A binder for this site on the DUF4255 domain-containing protein from Cytophagia faces two kinds of surface at once. Exposed hydrophobic side chains offer something to bury, while the loops beside them present polar side chains and backbone groups that need new hydrogen-bond partners if their water is displaced.

Target sequence: MIKECLKYVSNELDDFLKRKYNSQESRVQLGAILDQSGSIPEENRNKILLTLVNLEHETVTNTTLSGRTGAGKFSQYYPPLSFNMNVLFSGLFNQYEESLKFISDTIYFFQAKPIFNAQNSPDLDNRVLQLTLEVLKMNSNETYNLWSSMGAKYVPSIVFKVRMLTFQADQVMEIISLINTQGVEARPA

Starting minibinder, 67 residues: SDLEDAIFPMARVIINFAAGNAKNFFKAVDKFLKHVKKYFGDKPKDPDIKLMLKVSRKLTKAMKASQ

Modelled complex:
């Protein structure tokens, strides 16, 4: 679930960069900044690297964002789980100016598409109701602690909070049973 | 499990139905039906799979009637 979501987000950004620069070159990678030897792996070089740096979970009781995805009716019966992922996007390009450019493109892309759902992202993992991305505010102490904890030197980067909304399987089966007993009416697109 | 792997494609069917997106709804139904056929066969005996198939047909009929 987490891997599939982060891979999906990575591929969406990579596809955007390919279109913007009219290139088939892959510029996005998912992974840790350093390998176990403390070196930057070659596959991370000249990439925007996505790294999961924190994971939290919560139960969502009021899902105003779900209402826009069509999931709002179902969340009233059984609130979905939210996994809050802090994802670090790092520019590991040889030229510093390239790292600034692609980090700016990353910010632009997710500001233009902050919500991934069944309607706009039909290939998203079936267990995932919705992904939302927003820039995580970080002060200088938080930034220092992040880079120090990874044992890596600062590069141009940004952290997004990625909220992954999901249902439990038993919740879905109860919804299916309700539909079977109560009937349905389709709504226009 | 194979059952859980069918439940979530069915959740996608329901979400697209509720949103009224016919194109994505029919795509989700096709993915769900292919998954059920692959892992449970043409005549599945599991009562939860049968219920999901019954509901998918009800939703499909309702969506087609709205077109």
């Amino acid at each position: 679930m987490i891997k599939e979501c982060l891979k999906y987000v990575s591929n969406e950004l990579d596809d955007f960069l390919k279109r913007k620069y009219n290139s088939q070159e892959s510029r996005v990678q998912l992974g840790a900044i350093l390998d176990q030897s403390g070196s930057i792996p070659e596959e991370n070089r000249n990439k925007i690297l996505l790294t999961l740096v924190n994971l939290e979970h919560e139960t969502v009781t009021n899902t105003t964002l779900s209402g826009r995805t069509g999931a709002g009716k179902f969340s009233q019966y059984y609130p979905p789980l939210s996994f809050n992922m802090n994802v670090l996007f790092s520019g590991l390009f040889n030229q510093y100016e390239e790292s600034l450019k692609f980090i700016s493109d990353t910010i632009y892309f997710f500001q233009a598409k902050p919500i991934f759902n069944a309607q706009n992202s039909p290939d998203l993992d079936n267990r995932v109701l919705q992904l939302t991305l927003e820039v995580l505010k970080m002060n200088s102490n938080e930034t220092y602690n992040l880079w120090s904890s990874m044992g890596a030197k600062y590069v141009p980067s940004i952290v997004f909070k990625v909220r992954m909304l999901t249902f439990q399987a038993d919740q879905v089966m109860e919804i299916i049973s309700l539909i079977n007993t109560q009937g349905v009416e389709a709504r226009p697109a | 499990s194979d059952l859980e792997d069918a439940i979530f494609p069915m959740a996608r069917v329901i979400i697209n139905f509720a949103a009224g997106n016919a194109k994505n709804f029919f795509k989700a139904v096709d993915k769900f039906l292919k998954h059920v056929k692959k892992y449970f066969g043409d005549k599945p005996k599991d009562p939860d799979i049968k219920l999901m198939l019954k509901v998918s047909r009800k939703l499909t009929k309702a969506m087609k009637a709205s077109q």

All structures and outcomes here were computed, not measured, with each edit judged by how a model rated the predicted interface.

In the starting design, binder helix 1 reached from the target loop around Asn126, across Val172 and Ile176, to Ala186. Binder helix 3 ran along the target from Met173 to Asn180. At each step, a script made an edit to the baseline, the best design so far, and only edits that ranked higher were carried forward.

## Step 1: F17L

F17L, in helix 1, was predicted to be harmless but brought no gain. The binder's Phe17 had rested against target Val184, Glu185 and Ala186, whereas the smaller leucine found no consistent partner. Since the ranking held without the ring, its contacts probably contributed little in this design.

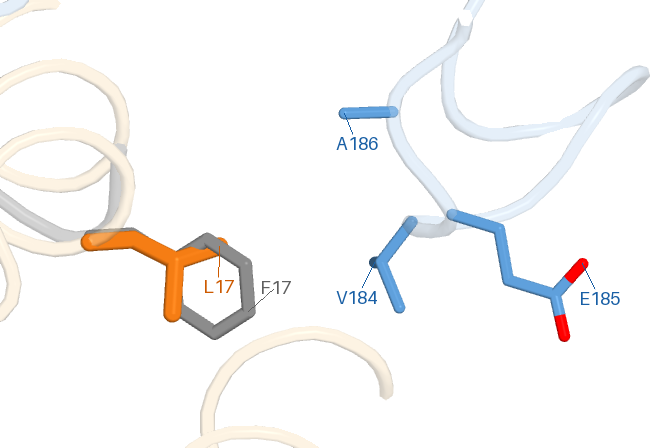
F17L beside target Val184, Glu185 and Ala186, with the old side chain in gray, the new one in orange and target residues in blue. Here and below, any dashes link polar atoms that lie close in one sampled model; the discussion ignores those that don't recur across predictions.

## Step 2: F8Q

The helix 1 edit F8Q ranked lower than the baseline. Phe8 had lain against target Asn126, Arg127 and Ala169, spanning two stretches of the target chain. The glutamine variant could not be placed reliably, so its contacts are unknown. A flexible, polar amide may have been a poor substitute for the ring's broad nonpolar face.

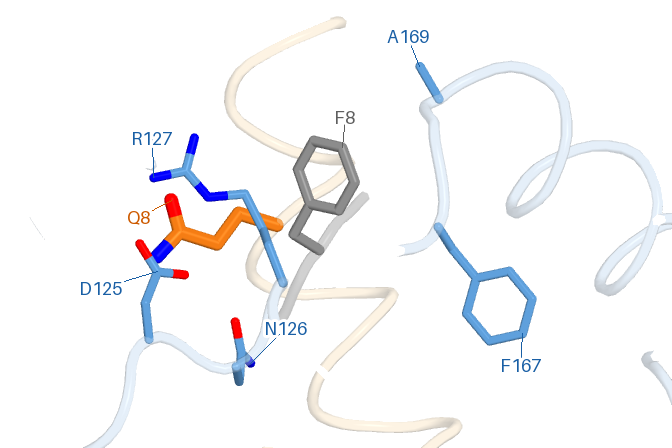
F8Q with target Asp125, Asn126, Arg127, Phe167 and Ala169.

## Step 3: D48N

In helix 3, D48N left the ranking about where it was. Both aspartate and asparagine touched target Met173. The edit removed a negative charge while keeping nearly the same shape, which suggests that the charge mattered little beside this uncharged target side chain.

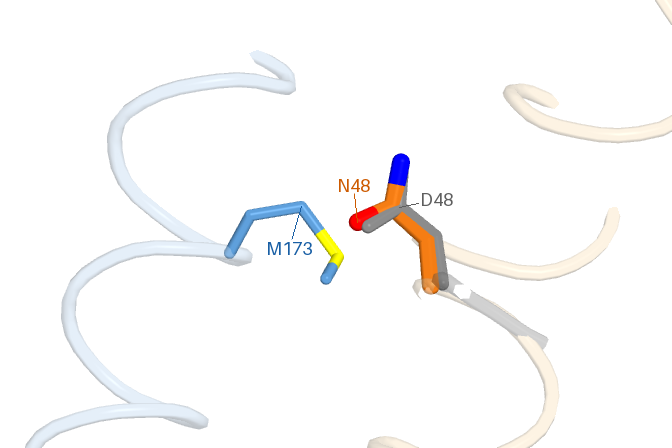
D48N next to target Met173.

## Step 4: A19L

A19L, in helix 1, was computed to be neutral. Ala19 had only grazed target Gly70 and Gln119, and leucine made no lasting contact despite its longer reach. Added hydrophobic bulk generally helps when it is buried against something, and here it apparently found nothing to cover.

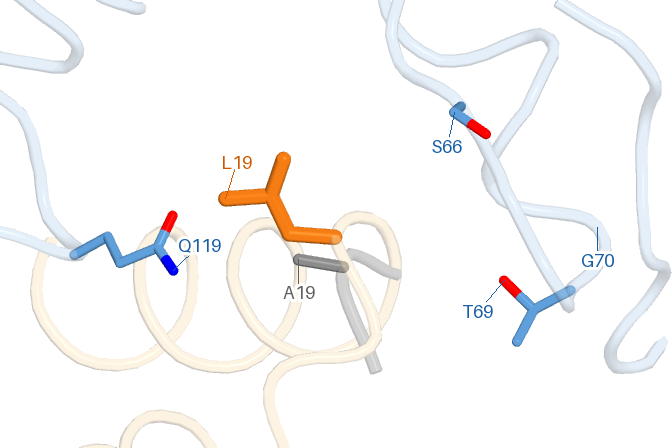
A19L with target Ser66, Thr69, Gly70 and Gln119.

## Step 5: D46N

The loop edit D46N ranked about level with the baseline, which remained the starting design. Neither the binder's aspartate nor its replacement was in regular contact with the target, so there was no evident interaction for the change in charge to affect.

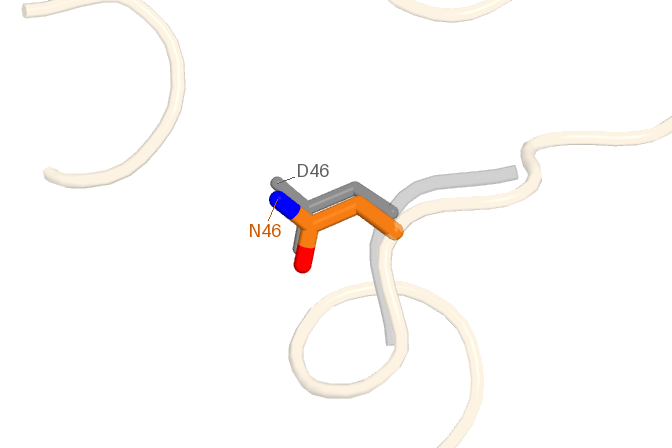
D46N in a binder loop, with no target residue near enough to be drawn.

## Step 6: P9M

P9M, in helix 1, gave a predicted gain and entered the baseline. Pro9 had sat against target Asn126, which methionine only brushed, so direct contact does not explain the result. Elsewhere, binder Asn21 gained a hydrogen bond to target Gln119, binder Phe8 reached target Gln168, and binder Ile14 lost touch with target Ile176.

Proline lacks a backbone amide hydrogen and tends to distort a helix, while methionine fits one comfortably. The edit may therefore have let helix 1 settle better on the target. The same changes at Phe8 and Ile14 had appeared in step 1 without benefit, making them unlikely to be the whole explanation.

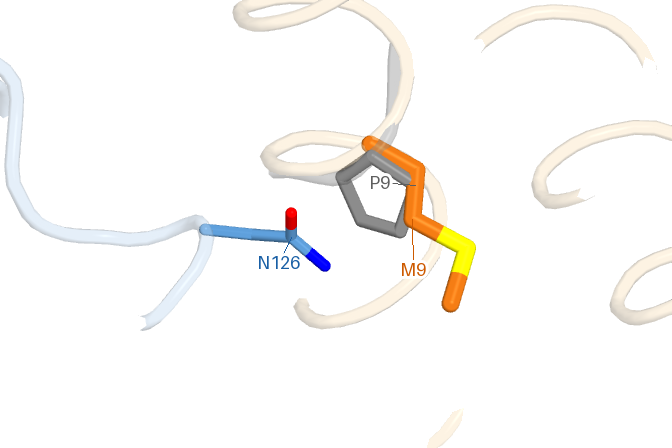
P9M alongside target Asn126.

## Step 7: F8Y

F8Y produced no appreciable change in rank, and the baseline kept Phe8. Tyrosine preserved the helix 1 ring's contacts with target Asn126, Arg127, Gln168 and Ala169. It added a hydrogen bond to the backbone of Ala169 but no longer touched Val172. Set beside F8Q, this suggests that the aromatic ring was the useful feature. The new bond may only have repaid the lost contact or the cost of removing water from the hydroxyl.

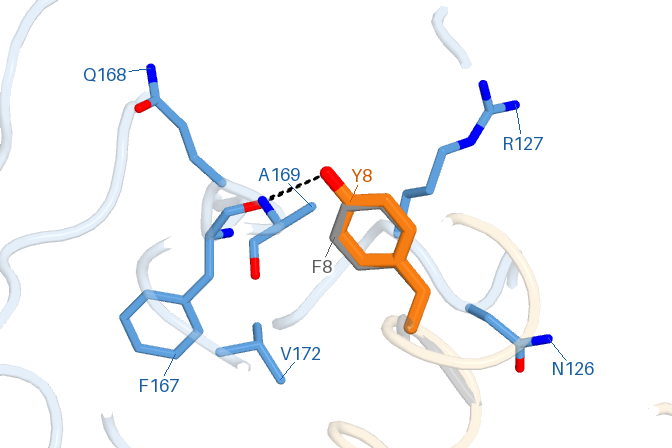
F8Y among target Asn126, Arg127, Phe167, Gln168, Ala169 and Val172.

## Step 8: I14V

Shortening a helix 1 side chain with I14V was predicted to be neither helpful nor harmful. Isoleucine had contacted target Ile175 and Ile179, and valine contacted Phe74 and Ile179. Both are branched and nonpolar, and trading one hydrophobic neighbor for another seems to have been an even exchange.

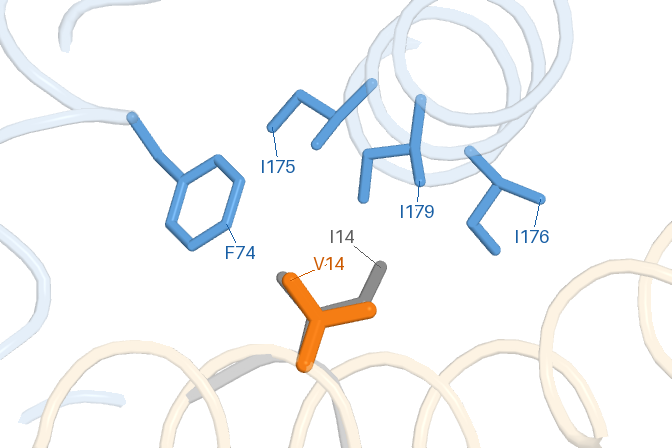
I14V with target Phe74, Ile175, Ile176 and Ile179.

## Step 9: L51W

L51W, in helix 3, brought a large predicted loss. Leu51 had fitted against target Ile176 and Asn180. Tryptophan lost Ile176 and lay against the polar Ser177, Asn180 and Thr181, with a backbone-mediated hydrogen bond to Asn180. Nearby, binder Lys58 gave up a hydrogen bond to target Asn180 and formed one to the backbone of Ile179.

The indole was probably too large for the space that leucine filled. The new hydrogen bonds did not make up for the change, consistent with hydrophobic fit mattering more at this position.

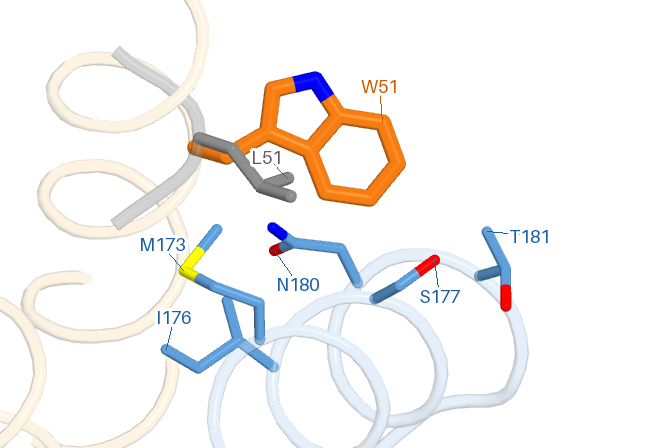
L51W with target Met173, Ile176, Ser177, Asn180 and Thr181.

## Step 10: F8E

F8E was computed to be unfavorable. Glutamate formed a salt bridge with target Arg127 but gave up the ring's contacts with Asn126, Gln168, Ala169 and Val172. The wider interface shifted too. Binder Arg12 lost target Ala118 and binder Asn21 lost its hydrogen bond to Gln119, while binder Ile14, Phe17 and Lys54 gained interactions with target Ile176, Pro188 and Asn180, respectively.

A charge pair apparently could not replace the ring's broad coverage. This reading fits the other edits at position 8, where tyrosine was tolerated and glutamine ranked lower.

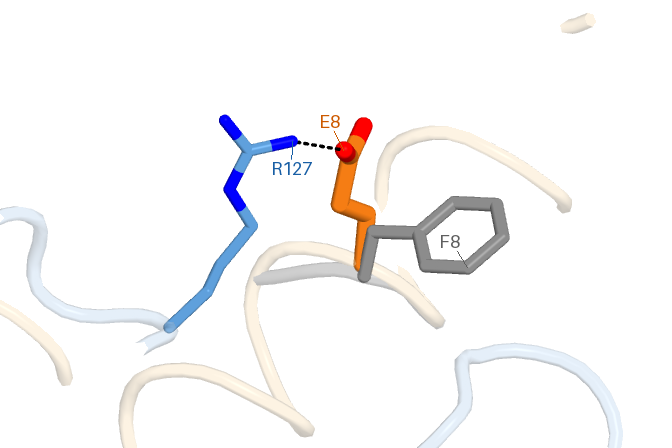
F8E near target Arg127, with the old binder laid onto the new pose.

## Step 11: I7F

With I7F in helix 1, the design ranked worse. Phenylalanine touched the same target residues as isoleucine, namely Ala169, Val172 and Met173, but binder Met52 in helix 3 lost its contact with Met173. The larger, flatter side chain may have crowded a patch shared by the two helices, even though it remained hydrophobic.

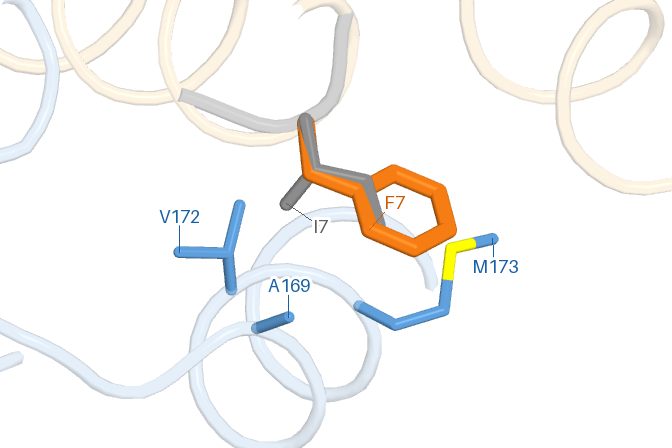
I7F against target Ala169, Val172 and Met173.

## Step 12: K54N

K54N, in helix 3, was predicted to be harmless, with no gain to carry forward. The long lysine had leaned on target Asn180, which the shorter asparagine scarcely reached. Neither that contact nor the positive charge appeared important, perhaps because binder Leu51, Val55 and Lys58 also engaged Asn180.

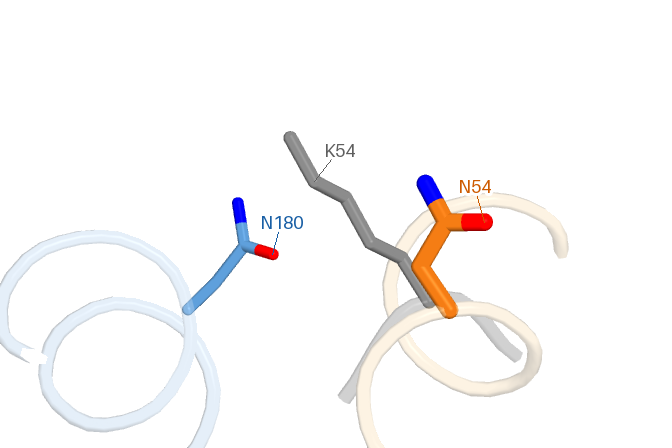
K54N beside target Asn180.

## Step 13: N16Y

The helix 1 edit N16Y ranked higher and joined P9M in the baseline. Asn16 had made a hydrogen bond to target Gln119. Tyrosine instead bonded to the backbone of target Ala118 and lay against both Ala118 and Gln119. A ring with a polar tip plausibly suits such a loop, since it can cover surface while still offering a hydrogen bond. This step did not separate those two contributions.

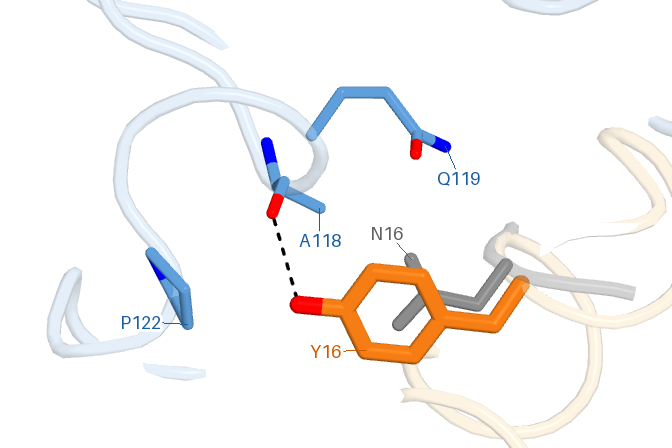
N16Y with target Ala118, Gln119 and Pro122.

## Step 14: R12W

R12W, in helix 1, was computed to be strongly unfavorable. Arg12 had touched target Ala118 and made hydrogen bonds to the backbone of Pro122, Leu124 and Asp125. Tryptophan contacted Ala118 and Leu129 and bonded to the backbone of Asn126, but the original network was gone. Binder Tyr16 also lost its hydrogen bond and packing with target Ala118, and binder Phe8 lost target Val172.

Arginine's guanidinium group can donate hydrogen bonds to several backbone carbonyls at once, which an indole cannot. Losing that hold on the loop, along with the disturbance to its neighbors, probably explains the size of the drop.

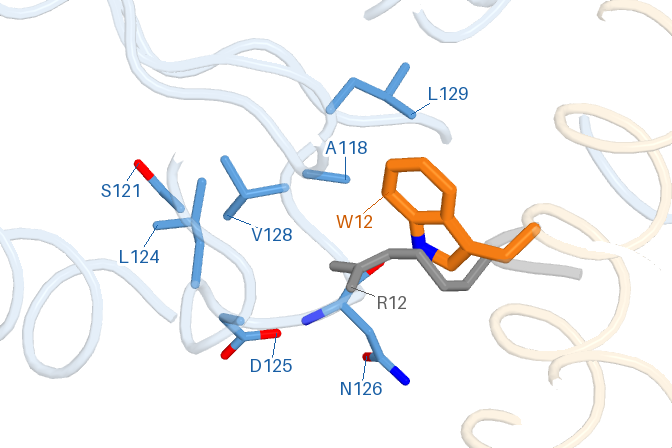
R12W among target Ala118, Ser121, Leu124, Asp125, Asn126, Val128 and Leu129.

## Step 15: A18L

A18L, in helix 1, was predicted to be helpful and was added to the baseline. Ala18 had touched target Gly70. Leucine reached Lys73 and Phe74, with a backbone-mediated hydrogen bond to Lys73. Binder Ile15 picked up the Gly70 contact, while binder Met10 lost target Ile176.

The gain plausibly came from burying leucine against the Phe74 ring and the aliphatic part of Lys73. The same substitution at neighboring position 19 had found no such partners. Adjacent residues in a helix point about 100 degrees apart, so they can meet very different surroundings.

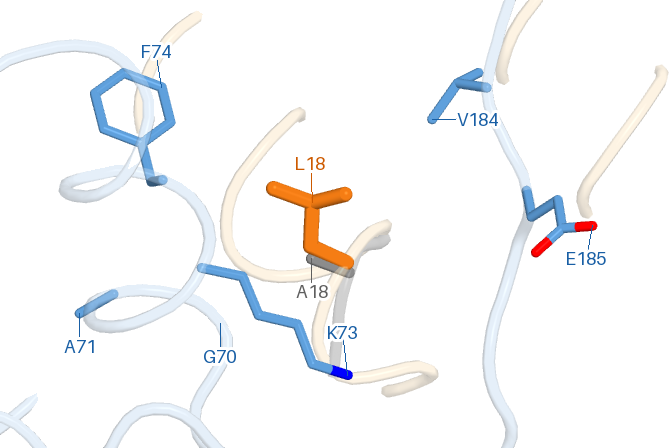
A18L with target Gly70, Ala71, Lys73, Phe74, Val184 and Glu185.

## Step 16: D48K

Reversing a helix 3 charge with D48K made little difference to the ranking, and Asp48 stayed. Lysine touched target Met173, as aspartate had. Together with D48N, this meant that negative, neutral and positive side chains had fared alike, so the contact seemed indifferent to charge.

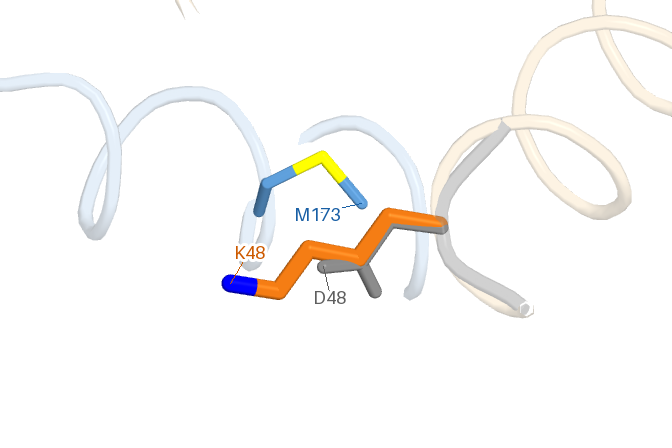
D48K next to target Met173.

## Step 17: F17L

F17L, now made on the baseline carrying P9M, N16Y and A18L, ranked about the same and was not kept. Unlike in step 1, leucine held on to target Val184 and Ala186, and its backbone formed a hydrogen bond with the backbone of Arg187. The ring's contact with Glu185 was lost. Similar outcomes from different contacts suggest that this helix 1 position did not depend on an aromatic side chain.

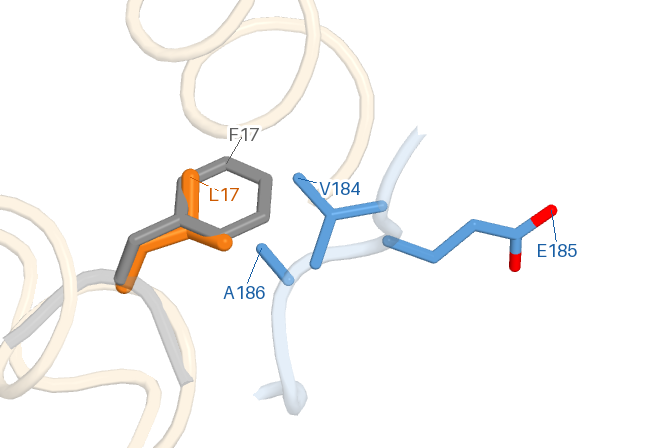
F17L with target Val184, Glu185 and Ala186.

## The resulting design

The best design carried P9M, N16Y and A18L, all in helix 1. It ranked far higher than the starting design, and its interface was predicted with confidence.

Final sequence: SDLEDAIFMMARVIIYFLAGNAKNFFKAVDKFLKHVKKYFGDKPKDPDIKLMLKVSRKLTKAMKASQ

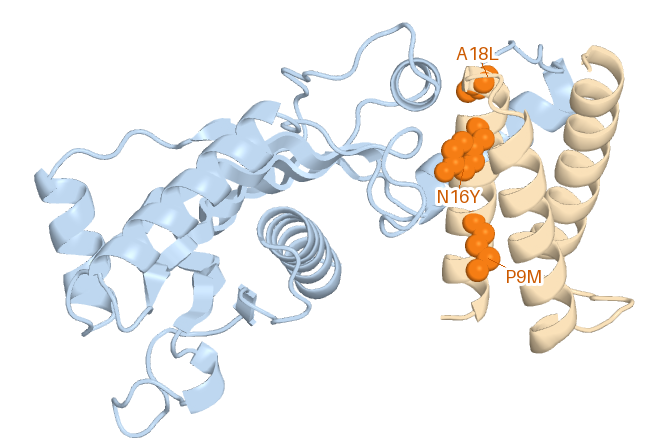
The whole final complex, with the target in pale blue, the binder in pale orange and the side chains that differ from the start as orange spheres.

## What this target wants from a binder

Against the target's loops, the predictions favored arginine at binder position 12, bonding to the backbone of Pro122, Leu124 and Asp125, and tyrosine at 16, covering and bonding to Ala118. They favored an aromatic ring at position 8, either phenylalanine or tyrosine, between target Arg127 and Ala169. At position 9, methionine was preferred to proline, possibly for the sake of the helix. The final model also paired binder Asp5 with target Arg127 and binder Asn21 with target Gln119, though neither position was edited.

Against the hydrophobic surface, the predictions favored medium-sized aliphatic side chains: binder Ile7 on target Val172 and Met173, Leu18 on target Lys73 and Phe74, and Leu51 on target Ile176. Binder Ala11, Ile15, Met52 and Val55 extended this face, but their importance was not tested. Binder positions 14, 17, 19, 46, 48 and 54 tolerated the substitutions tried.

The changes to avoid, by these predictions, were bulky aromatics at positions 7, 12 and 51, especially tryptophan at the latter two, and replacing the ring at position 8 with glutamine or glutamate. A new hydrogen bond or salt bridge did not rescue an edit that gave up well-fitted packing or the arginine's hold on the target backbone.